# Design review: a nanobody against ribosomal protein bS20

The starting design is a 120-residue nanobody (VHH) directed at bS20, a protein of the small ribosomal subunit, from the FCB group of bacteria. Nothing here comes from an assay: the structures and all effects on binding are a model's predictions.

Target sequence: MPTHVSSAKRMRSDKKRRQRNRMVKSQVKSAEKKVRQAQSRDQALKDLATVTSLLDKAASKGVVHSRTADRKKSKLAKAVNVMKTESAEKPAAKKN

Starting nanobody: QVQLQESGGGLVQPGGSLRLSCAASGSTDGIVYMGWYRQDPGKGRELVALITPRGRRSYAGSVKGRFTISRDNAKNTVYLEMSSLKPEDTAVYYCNAYRLDDFIDETEFWGQGTQVTVSS

Backbone model:
């Protein structure tokens, strides 16, 4: 229970921070989906850069643990790399 | 908003090296990546490289291993070190920044371009 104006101000600040954190988590989730749904290499690289920056910011703000952010970034980077490798894995068929 | 100024282009022989610079000024808070694109006459812009504020780098397959993107956070400047240059690298190179303000408002910014010519 607040015992002074300072305590009430602190409680209002915590509510705004929690709302911001929910927004950040939602934005990260949407950005992850965009990476997985990208239709071209150029778009996938842009989406990967965006989600990487969002994850770094979320970790810096304490919205996600840094270890979780690092694992997500690595997983998404690998997903983009595998997609391009599969597209390029048939150059021998074109050689003929 | 965000102003991008490229420099460092020019004429170079095949196998040579160049370093492009892109200085960002203005409302640079909220930039989630910067990068380089290139454009041949009559074609669309092709992605070359991207870098995030924390230094994560991505490259087009055609330049991987030959080009390096980097940034100097103190100067708000991004660099493209180009080595083992080939005639097919000849293009206008554009600096690009993507800004996402409050995780909602999206804006892309472009420089005016710098010519790179690799003579055969």
């Amino acid at each position: 229970m607040p015992t002074h104006v300072s305590s009430a101000k602190r409680m209002r600040s915590d509510k705004k921070r929690r709302q911001r954190n929910r927004m950040v988590k939602s934005q990260v989730k949407s950005a992850e989906k965009k990476v997985r749904q990208a239709q071209s290499r150029d778009q996938a690289l842009k989406d990967l850069a965006t989600v990487t920056s969002l994850l770094d910011k979320a970790a810096s703000k304490g919205v996600v643990h840094s270890r979780t952010a690092d694992r997500k970034k690595s997983k998404l980077a690998k997903a983009v790399n595998v997609m391009k490798t599969e597209s390029a894995e048939k150059p021998a068929a074109k050689k003929n | 908003q965000v102003q991008l100024q490229e420099s460092g282009g020019g004429l170079v022989q095949p196998g040579g090296s160049l370093r492009l610079s892109c200085a960002a000024s203005g409302s640079t808070d909220g930039i989630v990546y910067m990068g380089w694109y290139r454009q041949d006459p009559g074609k669309g812009r092709e992605l070359v490289a991207l870098i995030t504020p924390r230094g994560r780098r991505s490259y087009a397959g055609s330049v991987k291993g030959r080009f390096t993107i980097s940034r100097d956070n103190a100067k708000n400047t991004v660099y493209l070190e180009m080595s083992s240059l080939k005639p097919e690298d000849t293009a206008v190179y554009y600096c690009n920044a993507y800004r996402l303000d409050d995780f909602i408002d999206e804006t892309e910014f472009w420089g005016q371009g710098t010519q790179v010519t690799v003579s055969s």

Residues are numbered sequentially along each chain, without an antibody numbering scheme. The nanobody lies against a helical face of the target. In CDR1, V32 and Y33 cover the target's K46, A49, T50 and S53. Framework residue L47 and CDR2 follow the target from R41 to D56, while CDR3 reaches target L54 through L100 and target Q27 through F103.

Every swap is in the binder. Each mutant is built on the best design so far, called the reference, and is compared with it.

## 1. V32L

Binder V32, in CDR1, rests against target T50 and S53, and its backbone forms a hydrogen bond with that serine. Of the two, the reference and the V32L mutant, the better predicted binder is the reference.

The mutant has no reliable pose from which to read contacts. Leucine is just as nonpolar as valine but reaches farther, and it may be hard to accommodate in this version of the binder.

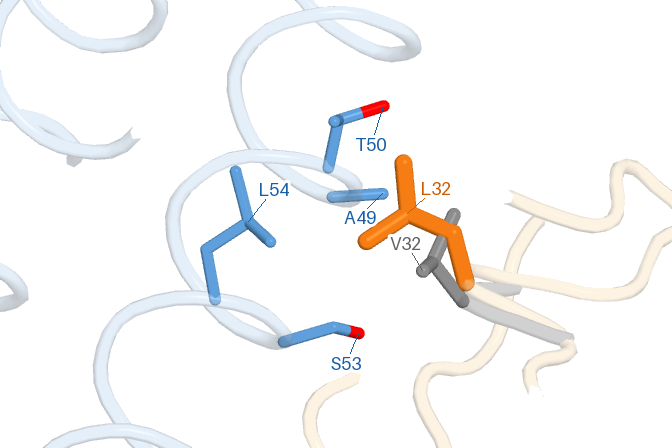
V32L laid onto the earlier design's pose, with the old side chain in gray, the new one in orange and target A49, T50, S53 and L54 in blue. In every panel, a dashed line is a polar contact in that particular model; the description keeps to bonds found in a majority of the models.

## 2. Y98D

Binder Y98, in CDR3, only grazes target T50. The verdict on the Y98D mutant is that it is predicted to bind much worse.

The model cannot place it with confidence. So light a contact hardly accounts for so large a loss. One possibility is that a negative charge is poorly tolerated here, at the base of a loop already rich in acidic residues.

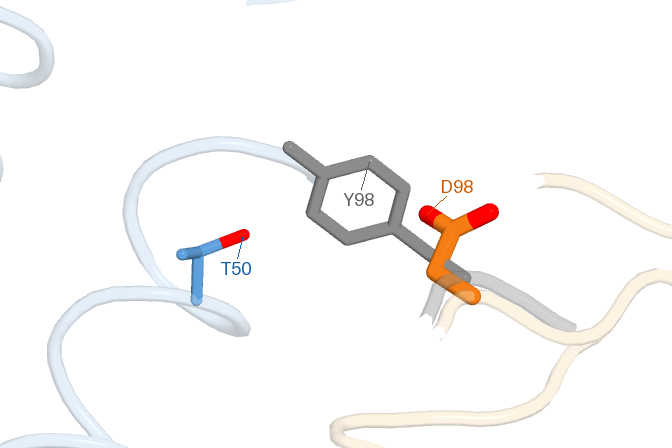
Y98D overlaid on the earlier design's pose, beside target T50.

## 3. E106Y

Binder E106, farther along CDR3, makes slight contact with target K34. With E106Y present, the binder's hold on the target is expected to loosen sharply.

No dependable pose emerges. Glutamate complements the positive charge of lysine, whereas tyrosine is neutral and bulkier, so the swap may remove an attraction that matters more than the slight contact suggests.

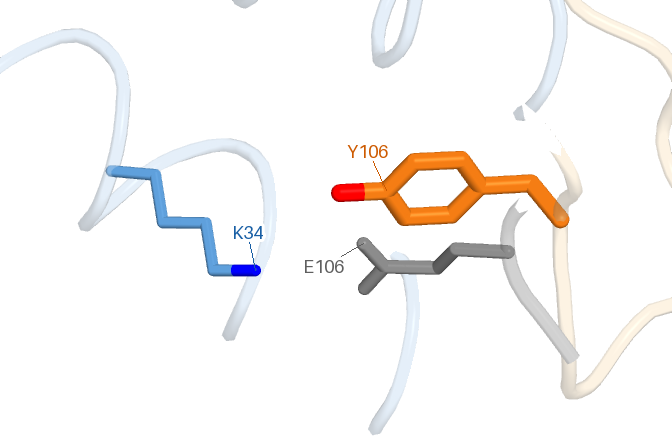
E106Y shown with target K34.

## 4. T52H

Binder T52, in CDR2, sits against target A49 and the target's own T52. Following T52H, the nanobody is predicted to bind far less tightly.

Its placement on the target becomes uncertain. A compact threonine can lie close to the small side chains on this stretch of helix, and a histidine ring probably needs more room than is available.

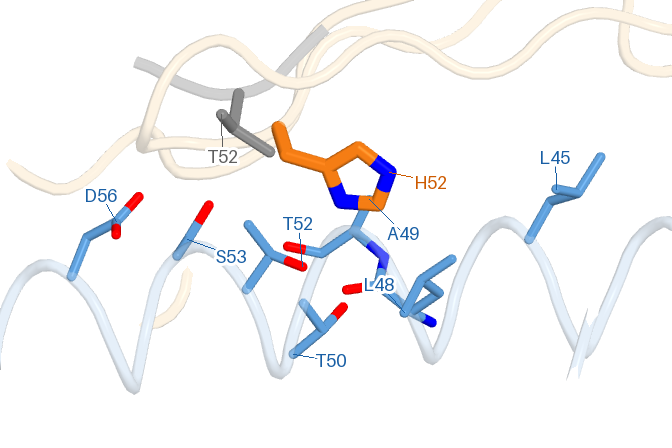
T52H laid onto the earlier design's pose, with target residues including A49, T52, S53 and D56.

## 5. P53Y

Binder P53, the next residue in CDR2, brushes target S53. Predicted engagement of the target weakens in the P53Y mutant.

Again the pose is too uncertain to interpret. Proline restricts the backbone and may help shape the CDR2 turn. Tyrosine removes that restraint and adds a large ring, and either change could be responsible.

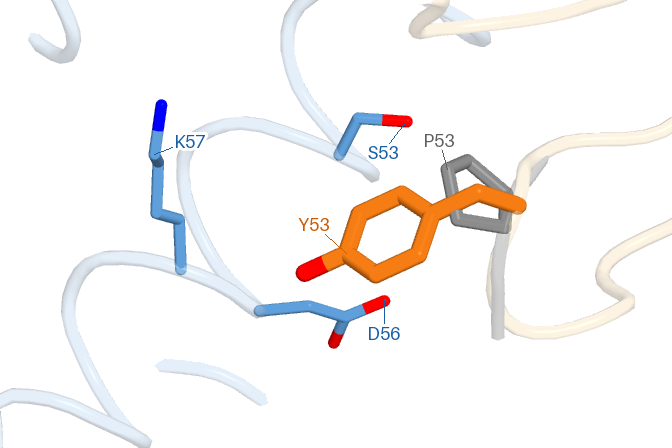
P53Y near target S53, D56 and K57.

## 6. R56S

Binder R56, in CDR2, lies against target T52. Between the reference and the R56S mutant, the model favors the mutant as the stronger binder.

The new serine only skims target T52, so added contact is not the explanation. The target is rich in lysine and arginine, with its K73 nearby, and shedding a long, positively charged side chain plausibly eases repulsion or crowding. R56S is carried forward into the new reference.

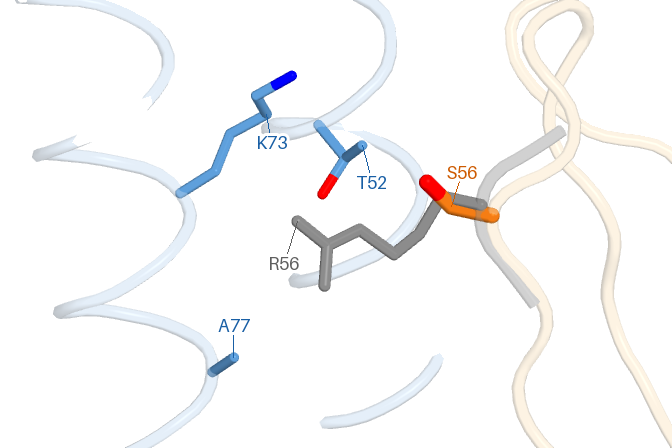
R56S with target T52, K73 and A77.

## 7. Y98N

The reference still has Y98 in CDR3, in marginal contact with target T50. The upshot for the Y98N mutant is that its predicted binding is about the same.

Asparagine keeps a similarly faint contact with target T50, so the aromatic ring appears dispensable. Asparagine is close to aspartate in size but neutral, which points to charge as the trouble with Y98D, although that mutant was made before R56S. The reference keeps Y98.

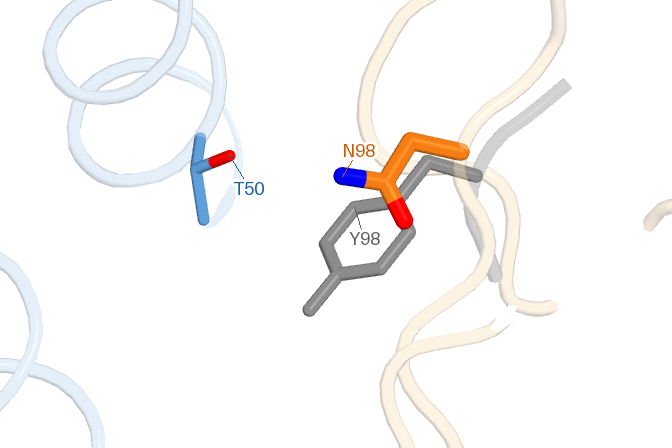
Y98N beside target T50.

## 8. R99S

Binder R99, in CDR3, has no persistent contact with the target. With R99S in place, the binder's modelled grip slackens greatly.

Serine makes no steady contact either. Binder Y37 gains a hydrogen bond to target K46, yet the mutant still fares badly, and the contacts do not explain why. The arginine may support the shape of CDR3, perhaps by balancing the loop's acidic residues.

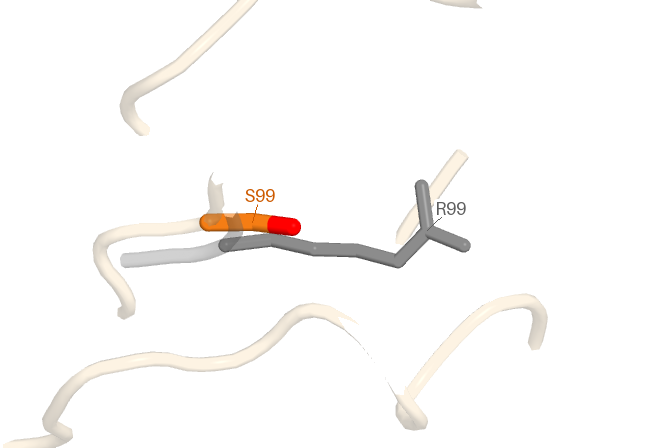
R99S, with no target residue close enough to be drawn.

## 9. Y33N and L100V

Binder Y33, in CDR1, covers target K46 and A49, while L100, in CDR3, presses against target L54. After Y33N and L100V together, the nanobody is expected to bind much less tightly.

The model finds no convincing pose. Both swaps shrink side chains that meet the target, so lost nonpolar packing is a reasonable guess. Neither is tested alone, and the loss cannot be assigned to one of them.

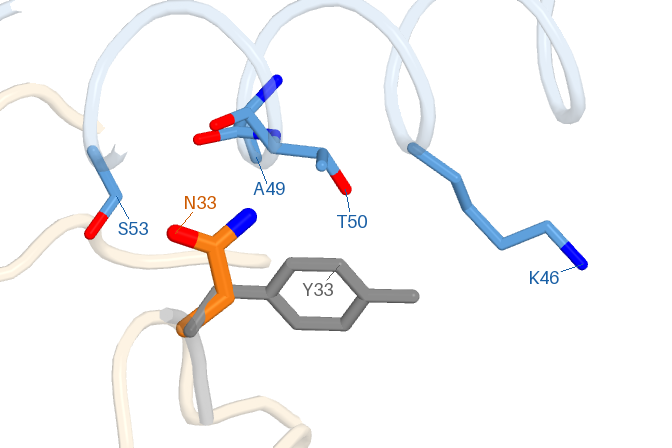
Y33N superimposed on the earlier design's pose, with target K46, A49, T50 and S53.

## 10. V32L and I104G

Binder V32 packs against target T50 and S53 and hydrogen-bonds to the latter through its backbone. I104, in CDR3, has no lasting target contact. With V32L and I104G combined, computed engagement of the target strengthens.

L32 retains the backbone bond and now packs against target S53 and L54, while G104 lightly touches target Q27. Leucine against leucine is a good nonpolar match, and glycine may let CDR3 settle differently.

However, V32L alone fared worse in the starting design, so its effect may depend on I104G, on R56S or on both. It could also be a passenger, since I104G is never tested alone. Both swaps join R56S in the reference.

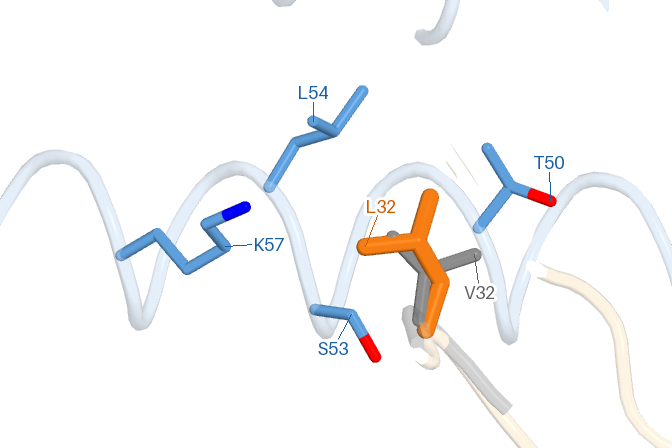
V32L with target T50, S53, L54 and K57.

## 11. S58F

Binder S58, in CDR2, just reaches target L45 and L48. Of the reference and the S58F mutant, the mutant is predicted to bind better.

The phenylalanine lies across target L48, A49 and T52. Elsewhere, binder T52 gains contact with target S53 and the backbone of binder D101 forms a hydrogen bond with target Q27, while binder L50 loses its packing against target L45. The likely benefit is that a broad nonpolar ring covers a largely hydrophobic patch that serine left open. S58F is carried forward.

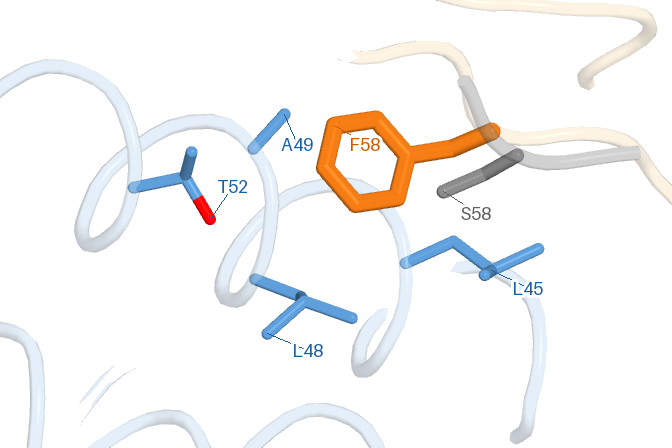
S58F with target L45, L48, A49 and T52.

## 12. T52R

Binder T52 now nestles against target A49, T52 and S53. The result for the T52R mutant is far weaker predicted binding.

No trustworthy pose is found. Arginine might seem a natural partner for nearby target D56, but it fares as badly as histidine did. Both are larger than threonine, which suggests that space is the constraint at this position.

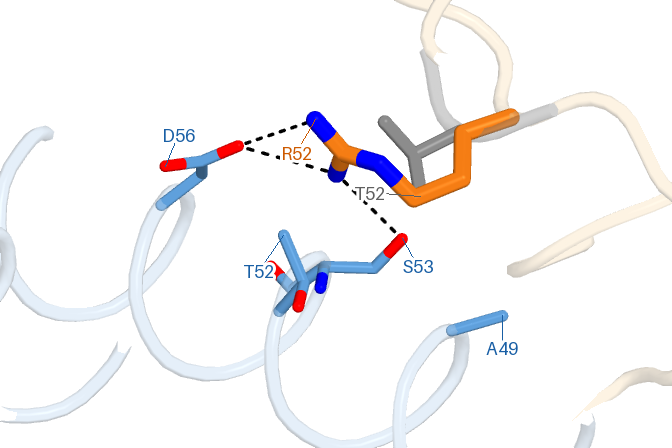
T52R with target A49, T52, S53 and D56.

## 13. L32M

Binder L32 contacts target S53 and L54, with its backbone hydrogen-bonded to the serine. Given L32M, the binder's hold is expected to stay much as it is.

Methionine preserves those interactions and also reaches target T50, while binder T52 loses contact with target S53. In this background, either nonpolar side chain seems able to fill the space. The reference keeps L32.

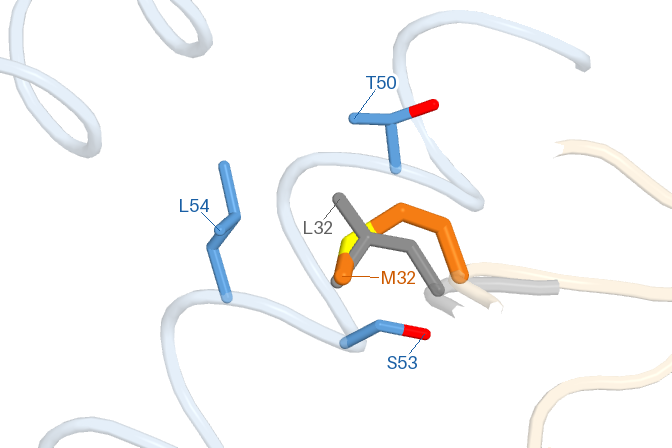
L32M with target T50, S53 and L54.

## 14. L50W

Binder L50, in CDR2, rests on target K46 and A49. Following L50W, the nanobody is predicted to bind far more weakly.

Tryptophan hydrogen-bonds to the backbone of target L45 and packs against target L48, A49 and T52, and the pose shifts. Binder T52 and S56 gain hydrogen bonds to target D56. Binder F58 picks up target L45 but loses target A49 and T52, and binder L47 leaves target D42.

The large ring appears to take over the patch that F58 occupied. The new hydrogen bonds evidently do not make up for the disturbed fit.

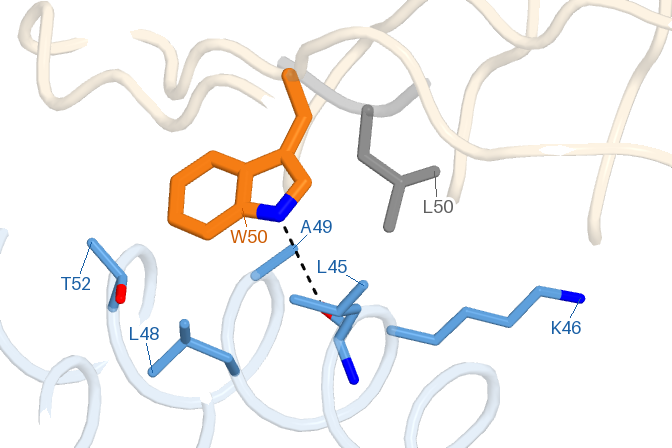
L50W with target L45, K46, L48, A49 and T52.

## 15. D101G

Binder D101, in CDR3, hydrogen-bonds to target Q27 through its backbone. Modelled engagement of the target is essentially unchanged in the D101G mutant.

Glycine makes the same bond, which needs no side chain. Neighboring binder D102 loses its salt bridge with target K57 at no clear net cost, suggesting that this pairing is not essential. D101 stays in the reference.

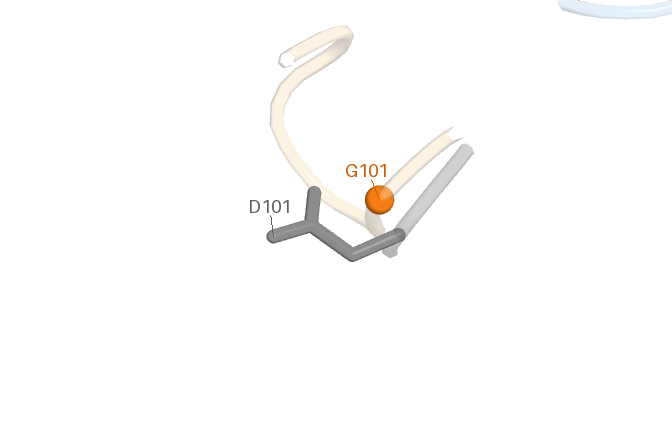
D101G, with no target residue near enough to appear.

## 16. L50Y

Binder L50, still against target K46 and A49, is swapped this time for tyrosine. Between the reference and the L50Y mutant, the reference is by far the better predicted binder.

Tyrosine hydrogen-bonds to the backbone of target L45 and A49 and packs against A49. Binder E108 gains a salt bridge with target K46, but binder L47 again loses target D42. Both aromatic replacements give up that framework contact and position 50's packing on target K46, so bulk here probably disturbs how the nanobody seats on the helix.

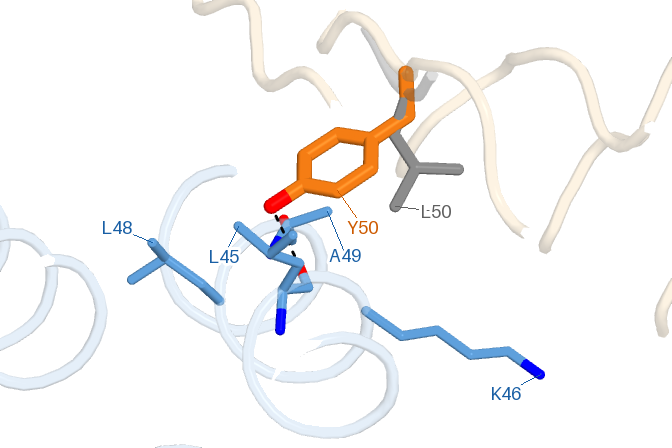
L50Y with target L45, K46, L48 and A49.

## 17. Y59M

Binder Y59, in CDR2, has a backbone hydrogen bond to target R41 in the starting design, but in the reference it only grazes target R41 and L45. The verdict on the Y59M mutant is that it is predicted to bind about equally well.

Methionine makes light contact with target L45 and K84. Neither side chain packs firmly, so the position seems to lie at a tolerant edge of the interface. The reference keeps Y59.

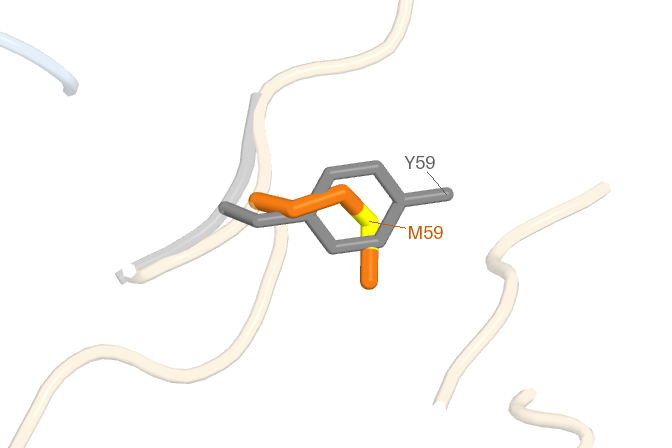
Y59M, shown with no target residue in drawing range.

## The final design and what the target favors

The best design carries V32L, R56S, S58F and I104G. It is predicted to bind far better than the starting nanobody, and the model is confident of its interface.

Final nanobody: QVQLQESGGGLVQPGGSLRLSCAASGSTDGILYMGWYRQDPGKGRELVALITPRGSRFYAGSVKGRFTISRDNAKNTVYLEMSSLKPEDTAVYYCNAYRLDDFGDETEFWGQGTQVTVSS

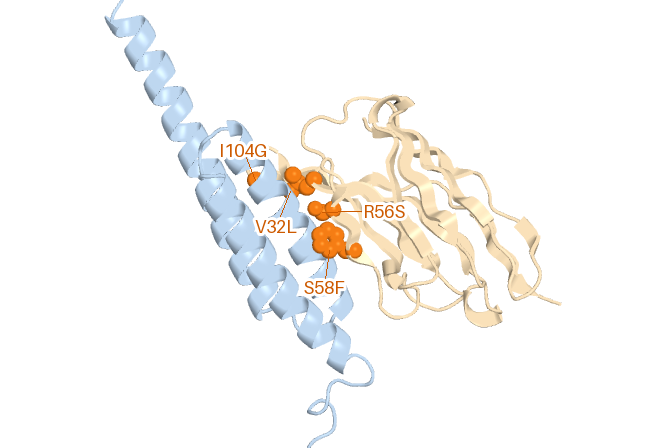
The whole final complex, with the target in pale blue, the binder in pale orange and the side chains that differ from the start as orange spheres.

The predictions favor close, mostly nonpolar packing along the target helix from L45 to L54. On the binder, that means phenylalanine at 58 over target L48, A49 and T52, leucine at 50, and a compact threonine at 52. Leucine or methionine suits position 32, against target S53 and L54, when S56 and G104 are also present. Binder Y33 and L100 are best retained, though they are only tested together, and framework L47 anchors the contact with target D42 and L45.

Around this core, the predictions favor serine over arginine at binder 56 and glutamate at 106, which forms a salt bridge with target K34 in the final complex. Binder P53 and R99 are worth keeping despite having little or no target contact. There is more freedom at binder 59, at 101, whose bond to target Q27 uses the backbone, and at 98, which accepts neutral asparagine.

The changes to avoid are aromatic bulk at binder 50, larger side chains at 52 and aspartate at 98. In these models a large ring pays off where it covers open hydrophobic surface, and extra hydrogen bonds do not rescue a swap that disrupts the existing packing.